The target is DUF2288 domain-containing protein from a Porticoccaceae bacterium.

Target sequence: MDDLRDHLNLETGKISWRELQKHYAAGNVMAVCKGADLIEIAIAFHEDKRSRVESWLSDKTLFEIDDQLALKLHETDAEHWAVVIPPFVLVQET

Starting binder sequence: NRRRRLREFIDLARYYYRLLRSQLRRFLRKVERDGVSEEDFEEFERDVLSKIEDFLRYGREILRR

This is the structural model for those sequences.
């Protein structure tokens, strides 16, 4: 019963900040810190596990990208792993 | 549709406004700490102009659709 994890792994793509910025501008991007399991978090979004998501927000494993970080990501055209769980795009710097 | 293009354009404009605001803040913090230098101003100028050019280009693409 790991079909969801396998499916989300297959749909996870590597894209640059240049491609992500319109999703960020629309307010749809959530970032995952390096070292955390992006797919585990994507599963929790897909399954609407609100308390798990709130826990990760509280400990900053999951976070919104503020203006200062957005400028840095823009300047470096930073590459991310991205997985879409509508309306969100979950991203993690490579 | 027209409503989606309008929303997309406004989002784009707000994005570049926030980037430019961050750019100015970084420049002013450096000036306050180290004083103004021609090198720092030229870098700031290049960074600002590049972002304005990108905004105009992407904005035109939205208007064409």
């Amino acid at each position: 019963m790991d079909d969801l994890r396998d499916h989300l792994n297959l749909e996870t793509g590597k894209i640059s900040w240049r491609e992500l910025q319109k999703h960020y501008a629309a307010g749809n991007v959530m970032a995952v810190c390096k070292g955390a399991d992006l797919i585990e978090i994507a599963i929790a979004f897909h399954e609407d596990k609100r308390s798990r998501v709130e826990s990760w927000l509280s400990d900053k494993t999951l976070f919104e990208i503020d203006d200062q970080l957005a400028l840095k990501l823009h300047e470096t055209d930073a590459e991310h792993w991205a997985v879409v769980i509508p309306p969100f795009v979950l991203v993690q710097e490579t | 549709n027209r409503r989606r293009r309008l929303r997309e354009f406004i989002d784009l404009a707000r994005y570049y406004y926030r980037l430019l605001r961050s750019q100015l803040r970084r420049f002013l913090r450096k000036v306050e700490r180290d004083g103004v230098s021609e090198e720092d101003f030229e870098e700031f100028e290049r960074d600002v102009l590049s972002k304005i050019e990108d905004f105009l280009r992407y904005g035109r693409e939205i208007l064409r659709r």

Every structure and every outcome below was computed; no measured affinity stands behind any of them, so they are predictions only.

## Round 1: p.Asp54Leu

The first substitution replaced Asp54, on the binder's second helix, with leucine. Predicted affinity fell sharply against the parent, here the starting design, which was kept. In the parent, Asp54 made only light contact with the target's His74. With leucine there, the model no longer settled on a bound arrangement it could trust, so no new contacts can be read. The likeliest reason is polarity: leucine cannot offer the charge or hydrogen-bonding ability of aspartate beside a histidine. Even so, the size of the drop is more than one light contact explains.

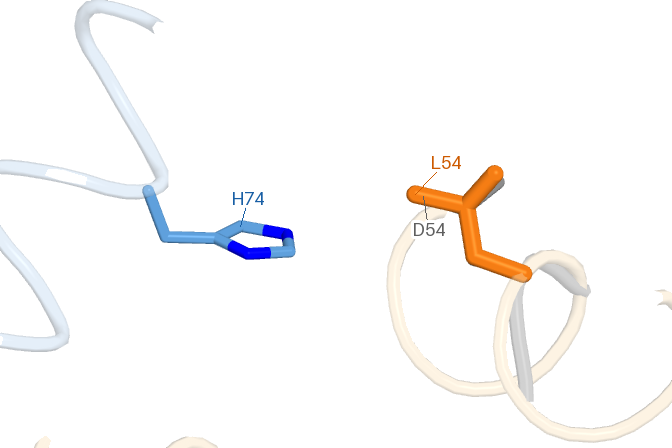
Close-up of p.Asp54Leu laid onto the earlier design's pose, with the old side chain in gray, the new one in orange and the target's His74 in blue. Dashes in these pictures mark polar contacts in a single prediction; a bond that most other predictions lack is treated as absent in the text.

## Round 2: p.Arg18Glu

This substitution reversed the charge at Arg18, on the binder's first helix. It was predicted to be strongly deleterious, and the parent stayed as it was. The binder's Arg18 had lain against the target's Asp67 and formed a salt bridge with it. Glutamate would set a negative charge against that aspartate, and the modelled complex lost its defined binding mode. Repulsion between like charges probably accounts for much of this.

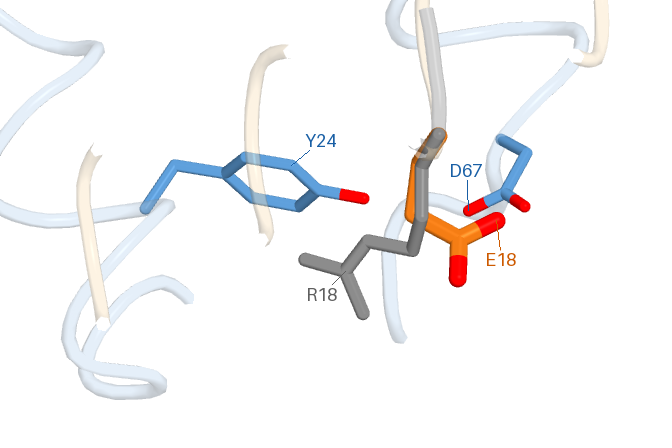
Close-up of p.Arg18Glu laid onto the earlier design's pose, with the target's Tyr24 and Asp67.

## Round 3: p.Tyr15Val

Here Tyr15, on the first helix, became valine. The variant scored far below the parent, which was retained. Tyr15 had been one of the busiest residues at the interface: it hydrogen-bonded to the target's Trp17 and His74 and rested against Gln21, Tyr24 and Ala25. Valine is smaller, has no aromatic ring and has no side-chain group that can hydrogen-bond. Losing these features together plausibly cost the binder its hold, as the prediction gave no reliable pose.

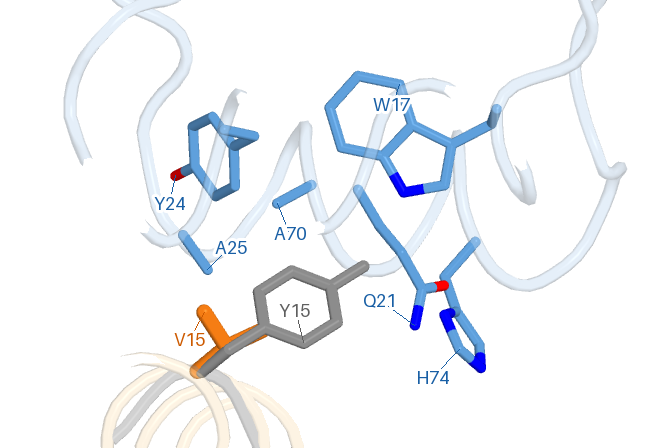
Close-up of p.Tyr15Val laid onto the earlier design's pose, with the target's Trp17, Gln21, Tyr24, Ala25, Ala70 and His74.

## Round 4: p.Arg18His

The binder's Arg18 was changed again, this time to histidine. Predicted affinity dropped by a wide margin, and the parent was unchanged. The contact at stake was the same salt bridge to the target's Asp67. Histidine is shorter than arginine and mostly uncharged at neutral pH, so it probably makes a poor partner for an acid that arginine had reached. Again the model was unsure how, or whether, the two proteins would dock.

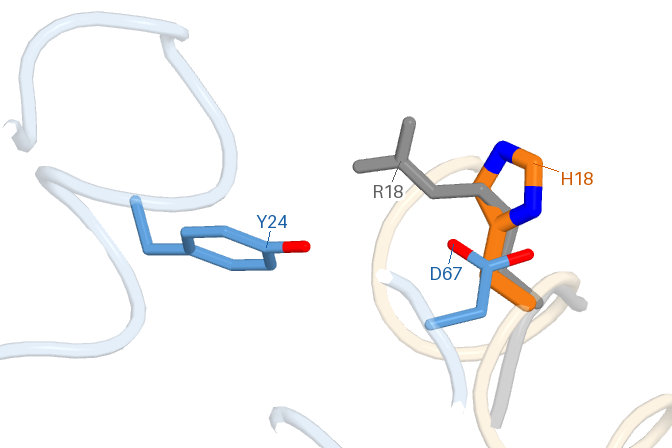
Close-up of p.Arg18His laid onto the earlier design's pose, with the target's Tyr24 and Asp67.

## Round 5: p.Leu19Phe

Leu19, on the first helix, was replaced by phenylalanine, exchanging one hydrophobic side chain for a larger, aromatic one. This was predicted to be highly deleterious, and the parent held its place. Leu19 had nestled against the target's Ala70, Leu71 and His74. Greasiness was preserved, so the trouble may lie in size: the bulkier ring perhaps does not fit where leucine did. With no dependable pose for the variant, that remains a guess.

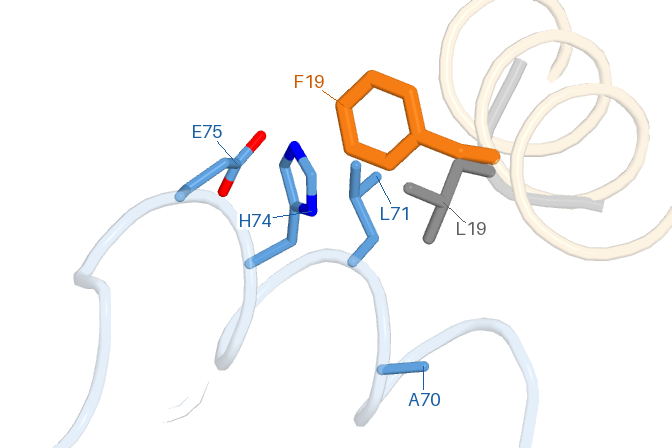
Close-up of p.Leu19Phe laid onto the earlier design's pose, with the target's Ala70, Leu71, His74 and Glu75.

## Round 6: p.Tyr15Ile

Tyr15 was revisited, with isoleucine in place of valine. The variant scored far below the parent, which was not replaced. Isoleucine is bulkier than valine, yet it too lacks an aromatic ring and a hydroxyl. The parent's tyrosine used both hydrogen bonds, to the target's Trp17 and His74, and broad contact with Gln21, Tyr24 and Ala25. The extra aliphatic bulk did not rescue a confident complex, which suggests that hydrophobicity alone is not enough here.

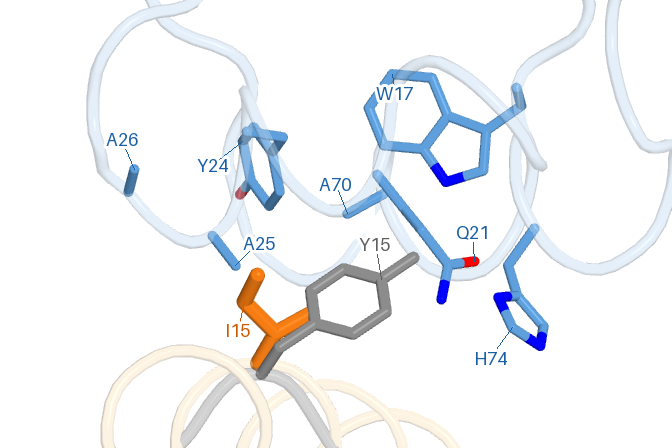
Close-up of p.Tyr15Ile laid onto the earlier design's pose, with the target's Trp17, Gln21, Tyr24, Ala25, Ala26, Ala70 and His74.

## Round 7: p.Arg18Gln

This substitution put glutamine at binder position 18. Predicted affinity again fell steeply, leaving the parent in place. Glutamine is polar and can hydrogen-bond, but it carries no charge, so the salt bridge to the target's Asp67 could not be made. The bound arrangement became uncertain, as it had with glutamate and histidine. The inference is that polarity without a full positive charge does not suffice opposite this acid.

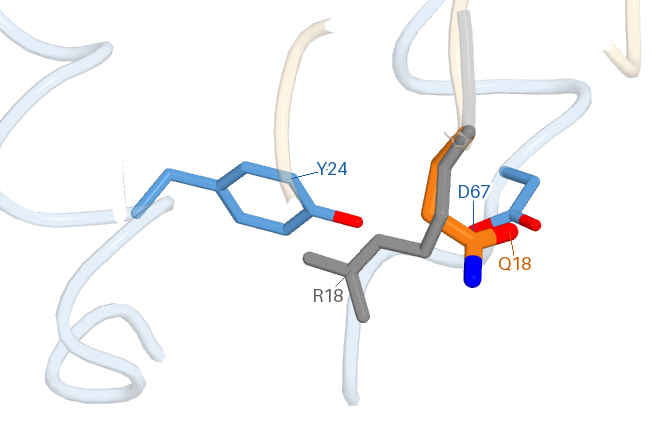
Close-up of p.Arg18Gln laid onto the earlier design's pose, with the target's Tyr24 and Asp67.

## Round 8: p.Asp54Ser

Asp54, on the second helix, was changed to serine. It was predicted to be strongly deleterious, and the parent remained the design to improve on. Serine keeps some polarity but is smaller and has no negative charge. Since leucine had fared just as badly, the charge of aspartate may be what matters near the target's His74. The parent's contact there was slight, however, and the contacts alone do not account for so large a loss.

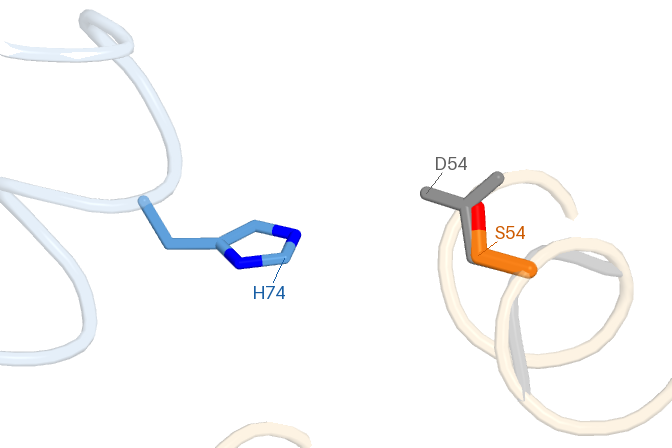
Close-up of p.Asp54Ser laid onto the earlier design's pose, with the target's His74.

## Round 9: p.Arg21Lys

Arg21, on the first helix, was replaced by lysine, which carries the same positive charge. Despite this apparent conservatism, the variant scored far below the parent, which was kept. Arg21 had formed a salt bridge with the target's Asp67, the same acid engaged by the binder's Arg18. Lysine could in principle do likewise, but its single amine offers fewer hydrogen-bonding options than arginine's broader head group. That difference may contribute; it hardly seems enough to explain the loss of any trustworthy pose.

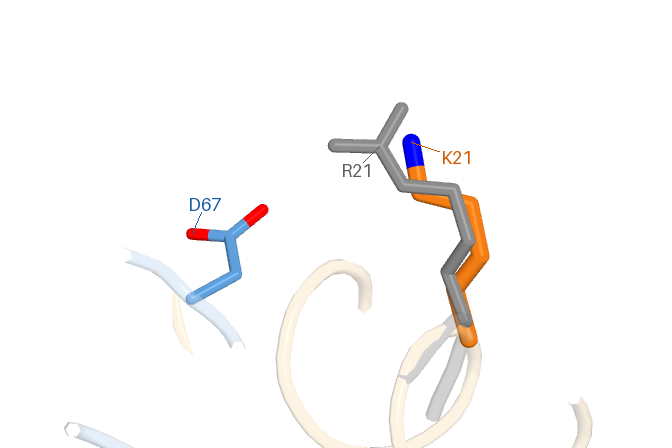
Close-up of p.Arg21Lys, with the target's Asp67.

## Round 10: p.Arg57Leu

On the second helix, Arg57 was replaced by leucine. Predicted affinity rose, and this variant became the new parent. The binder's Arg57 had sat near the target's Arg18, two positive charges close together with no compensating contact recorded. Leucine formed no lasting contact with the target either, so the gain probably came from removing repulsion, not from adding a new attachment.

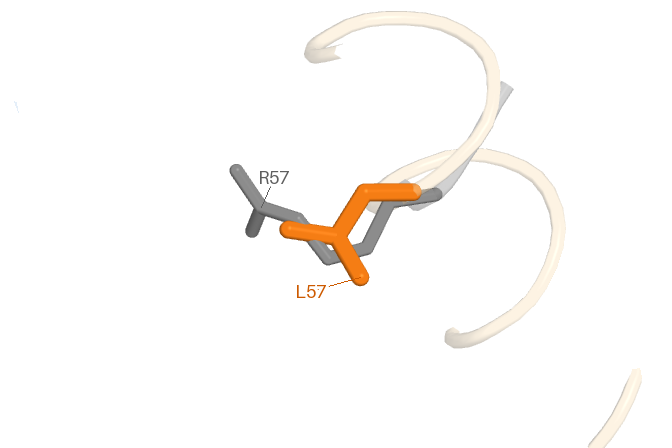
Close-up of p.Arg57Leu, with no target residue close enough to be drawn.

## Round 11: p.Arg18Ala

With Leu57 now in the parent, the binder's Arg18 was cut back to alanine. This was predicted to be severely deleterious, and the substitution was not carried forward. In the new parent, Arg18 hydrogen-bonded to the target's Tyr24 as well as lying against Asp67 and pairing with its charge. Alanine's small, uncharged side chain can do none of this, and the model lost confidence in the complex. Glutamate, histidine, glutamine and alanine had now all failed here, in keeping with a need for arginine's positive charge.

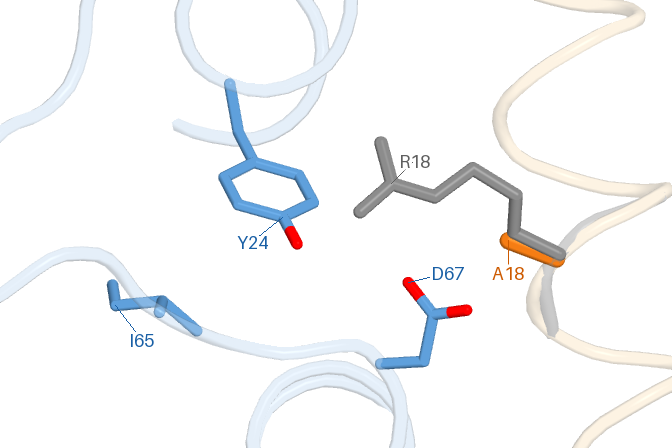
Close-up of p.Arg18Ala laid onto the earlier design's pose, with the target's Tyr24, Ile65 and Asp67.

## Round 12: p.Asp11Tyr

Asp11, on the first helix, became tyrosine. The variant scored far below the parent, which stayed unchanged. Asp11 had rested against the target's Ala25, a small residue. A tyrosine is much larger than aspartate and may be too bulky for that spot, though its loss of negative charge could matter as well. No reliable docked arrangement emerged to separate the two possibilities.

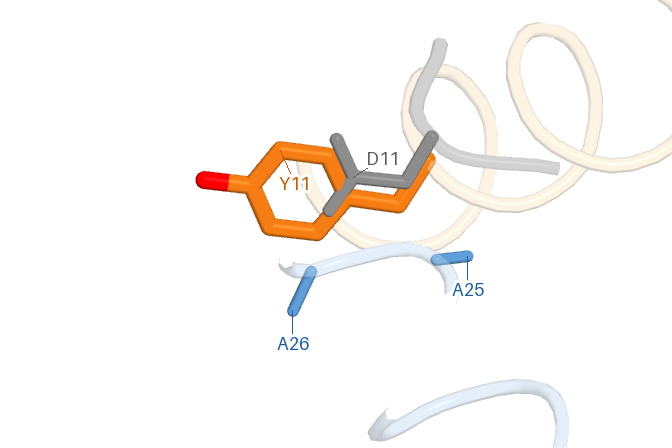
Close-up of p.Asp11Tyr, with the target's Ala25 and Ala26.

## Round 13: p.Tyr16Ser

Tyr16, the neighbor of Tyr15 on the first helix, was changed to serine. The result was predicted to be neutral, and the parent was kept. Tyr16 had leaned against the target's His74; the smaller serine had no steady contact with the target. Other binder residues made up ground: Lys51 formed a salt bridge with the target's Glu75, Asp54 hydrogen-bonded to His74, and Tyr58 settled against the target's Arg18. These gains may have offset the lost aromatic contact.

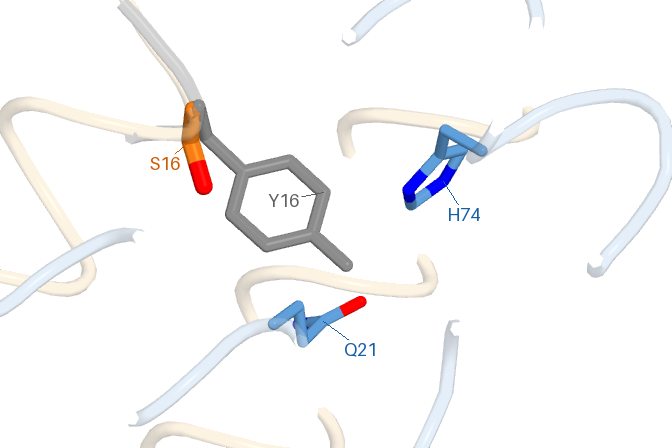
Close-up of p.Tyr16Ser, with the target's Gln21 and His74.

## Round 14: p.Lys51Ala

On the second helix, Lys51 was shortened to alanine. Predicted affinity fell, though a pose survived, and the parent was retained. Lys51 had only grazed the target's Leu71, His74 and Glu75, while alanine had no lasting contact at all. Elsewhere, the binder's Tyr16 lost its contact with His74 and Leu19 its contact with Ala70. Alanine's small size probably left this edge of the interface less well filled.

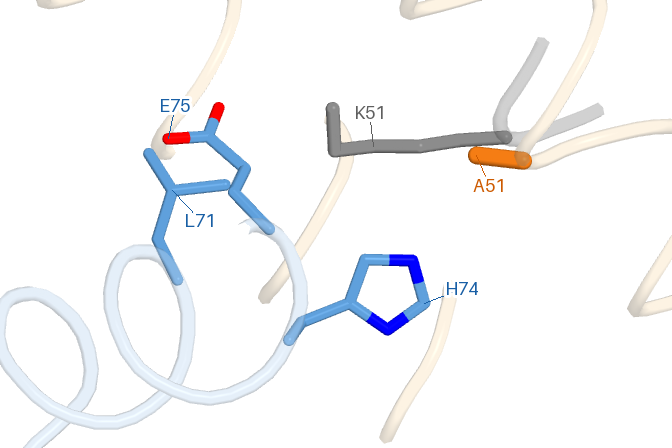
Close-up of p.Lys51Ala, with the target's Leu71, His74 and Glu75.

## Round 15: p.Arg25Tyr

Arg25, on the first helix, was replaced by tyrosine. The prediction was strongly deleterious, so the parent carried on unaltered. Arg25 had no consistent contact with the target, and the variant gave no pose that could be relied upon. The recorded contacts therefore do not explain the loss.

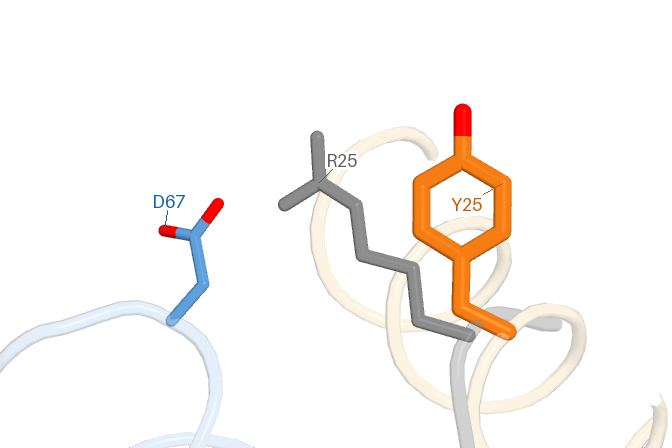
Close-up of p.Arg25Tyr, with the target's Asp67.

## Round 16: p.Lys51Ile

Position 51 was tried again, now with isoleucine. The variant scored far above the parent and took its place, so the parent now carried both Leu57 and Ile51. Isoleucine itself touched only the target's Leu71, and lightly. Around it, Tyr16 gained contact with the target's Gln21, and Asp54 both hydrogen-bonded to His74 and lay against it. In exchange, Tyr15 gave up its hydrogen bond to His74 and Arg26 its contact with Leu71. A hydrophobic side chain larger than alanine may suit the surroundings of Leu71, but such modest contacts do not fully explain so large a gain.

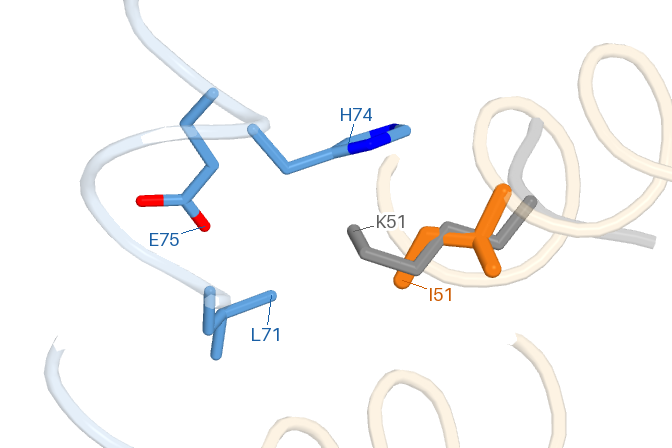
Close-up of p.Lys51Ile, with the target's Leu71, His74 and Glu75.

## Round 17: p.Glu8Ile

Glu8, near the start of the first helix, was changed to isoleucine. Predicted affinity fell, and the parent was not displaced. Glu8 had made slight contact with the target's Lys22, its opposite in charge; isoleucine kept no steady contact. Losing a favorable attraction between unlike charges is a reasonable explanation. The isoleucine that helped at position 51 did not help here.

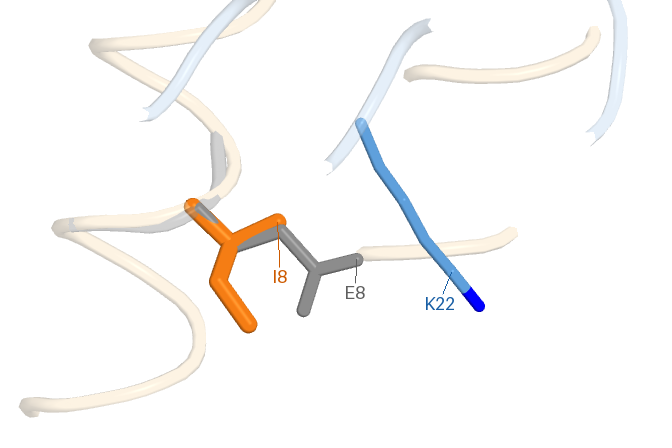
Close-up of p.Glu8Ile, with the target's Lys22.

## Round 18: p.Arg29Glu

Arg29, on the first helix, was replaced by glutamate, a full reversal of charge. The substitution was predicted to be neutral, and the parent was left as it stood. Neither arginine nor glutamate had a steady contact with the target, which fits the absence of any clear effect.

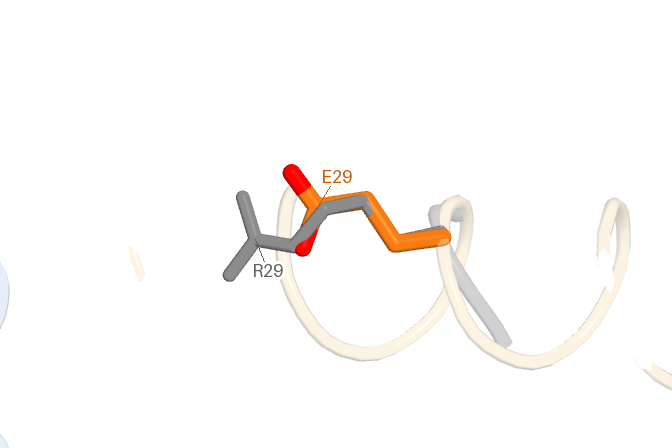
Close-up of p.Arg29Glu, with no target residue close enough to be drawn.

## The best design

The best design was the one from round 16, the starting binder with p.Arg57Leu and p.Lys51Ile. It is predicted to bind far better than the start, in a confidently modelled pose. Its Asp54, which had barely met the target at the outset, now hydrogen-bonds to the target's His74 and forms a salt bridge with the target's Arg18.

Final binder sequence: NRRRRLREFIDLARYYYRLLRSQLRRFLRKVERDGVSEEDFEEFERDVLSIIEDFLLYGREILRR

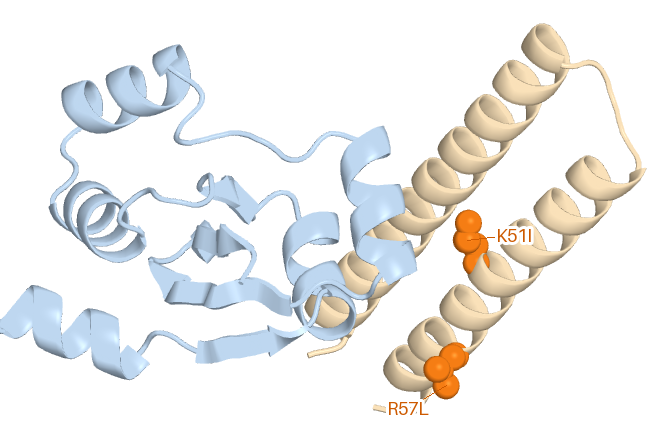
The whole final complex, with the target in pale blue, the binder in pale orange and the side chains that differ from the start as orange spheres.

## What this target wants from a binder

The predictions favor a first helix that carries most of the interface. Position 18 calls for arginine, facing the target's Asp67; every replacement tried, whether acidic, neutral or merely smaller, was heavily penalized. Position 21 also favors arginine against the same acid, and even lysine was not tolerated. Position 15 favors tyrosine, which combines an aromatic surface with hydrogen bonding near the target's Trp17, Gln21, Tyr24 and Ala25; valine and isoleucine both failed. Position 19 favors leucine over the bulkier phenylalanine beside Ala70, Leu71 and His74, and position 11 favors aspartate over tyrosine beside Ala25.

On the second helix, aspartate is favored at position 54, near the target's His74 and Arg18, over both leucine and serine. Position 51 favors isoleucine over lysine, and lysine over alanine, though the contacts only partly show why. Position 57 is better with leucine than with arginine.

What to avoid follows from the target's charges: a positive side chain near its Arg18, a negative one near its Asp67, and the loss of a negative one near its Lys22. Position 16 tolerated serine in one parent, and position 29 accepted a reversed charge, so both look more permissive. Position 25 is a caution: it had no steady contact with the target, yet tyrosine there was predicted to be very harmful. Distance from the interface does not make a position free to change.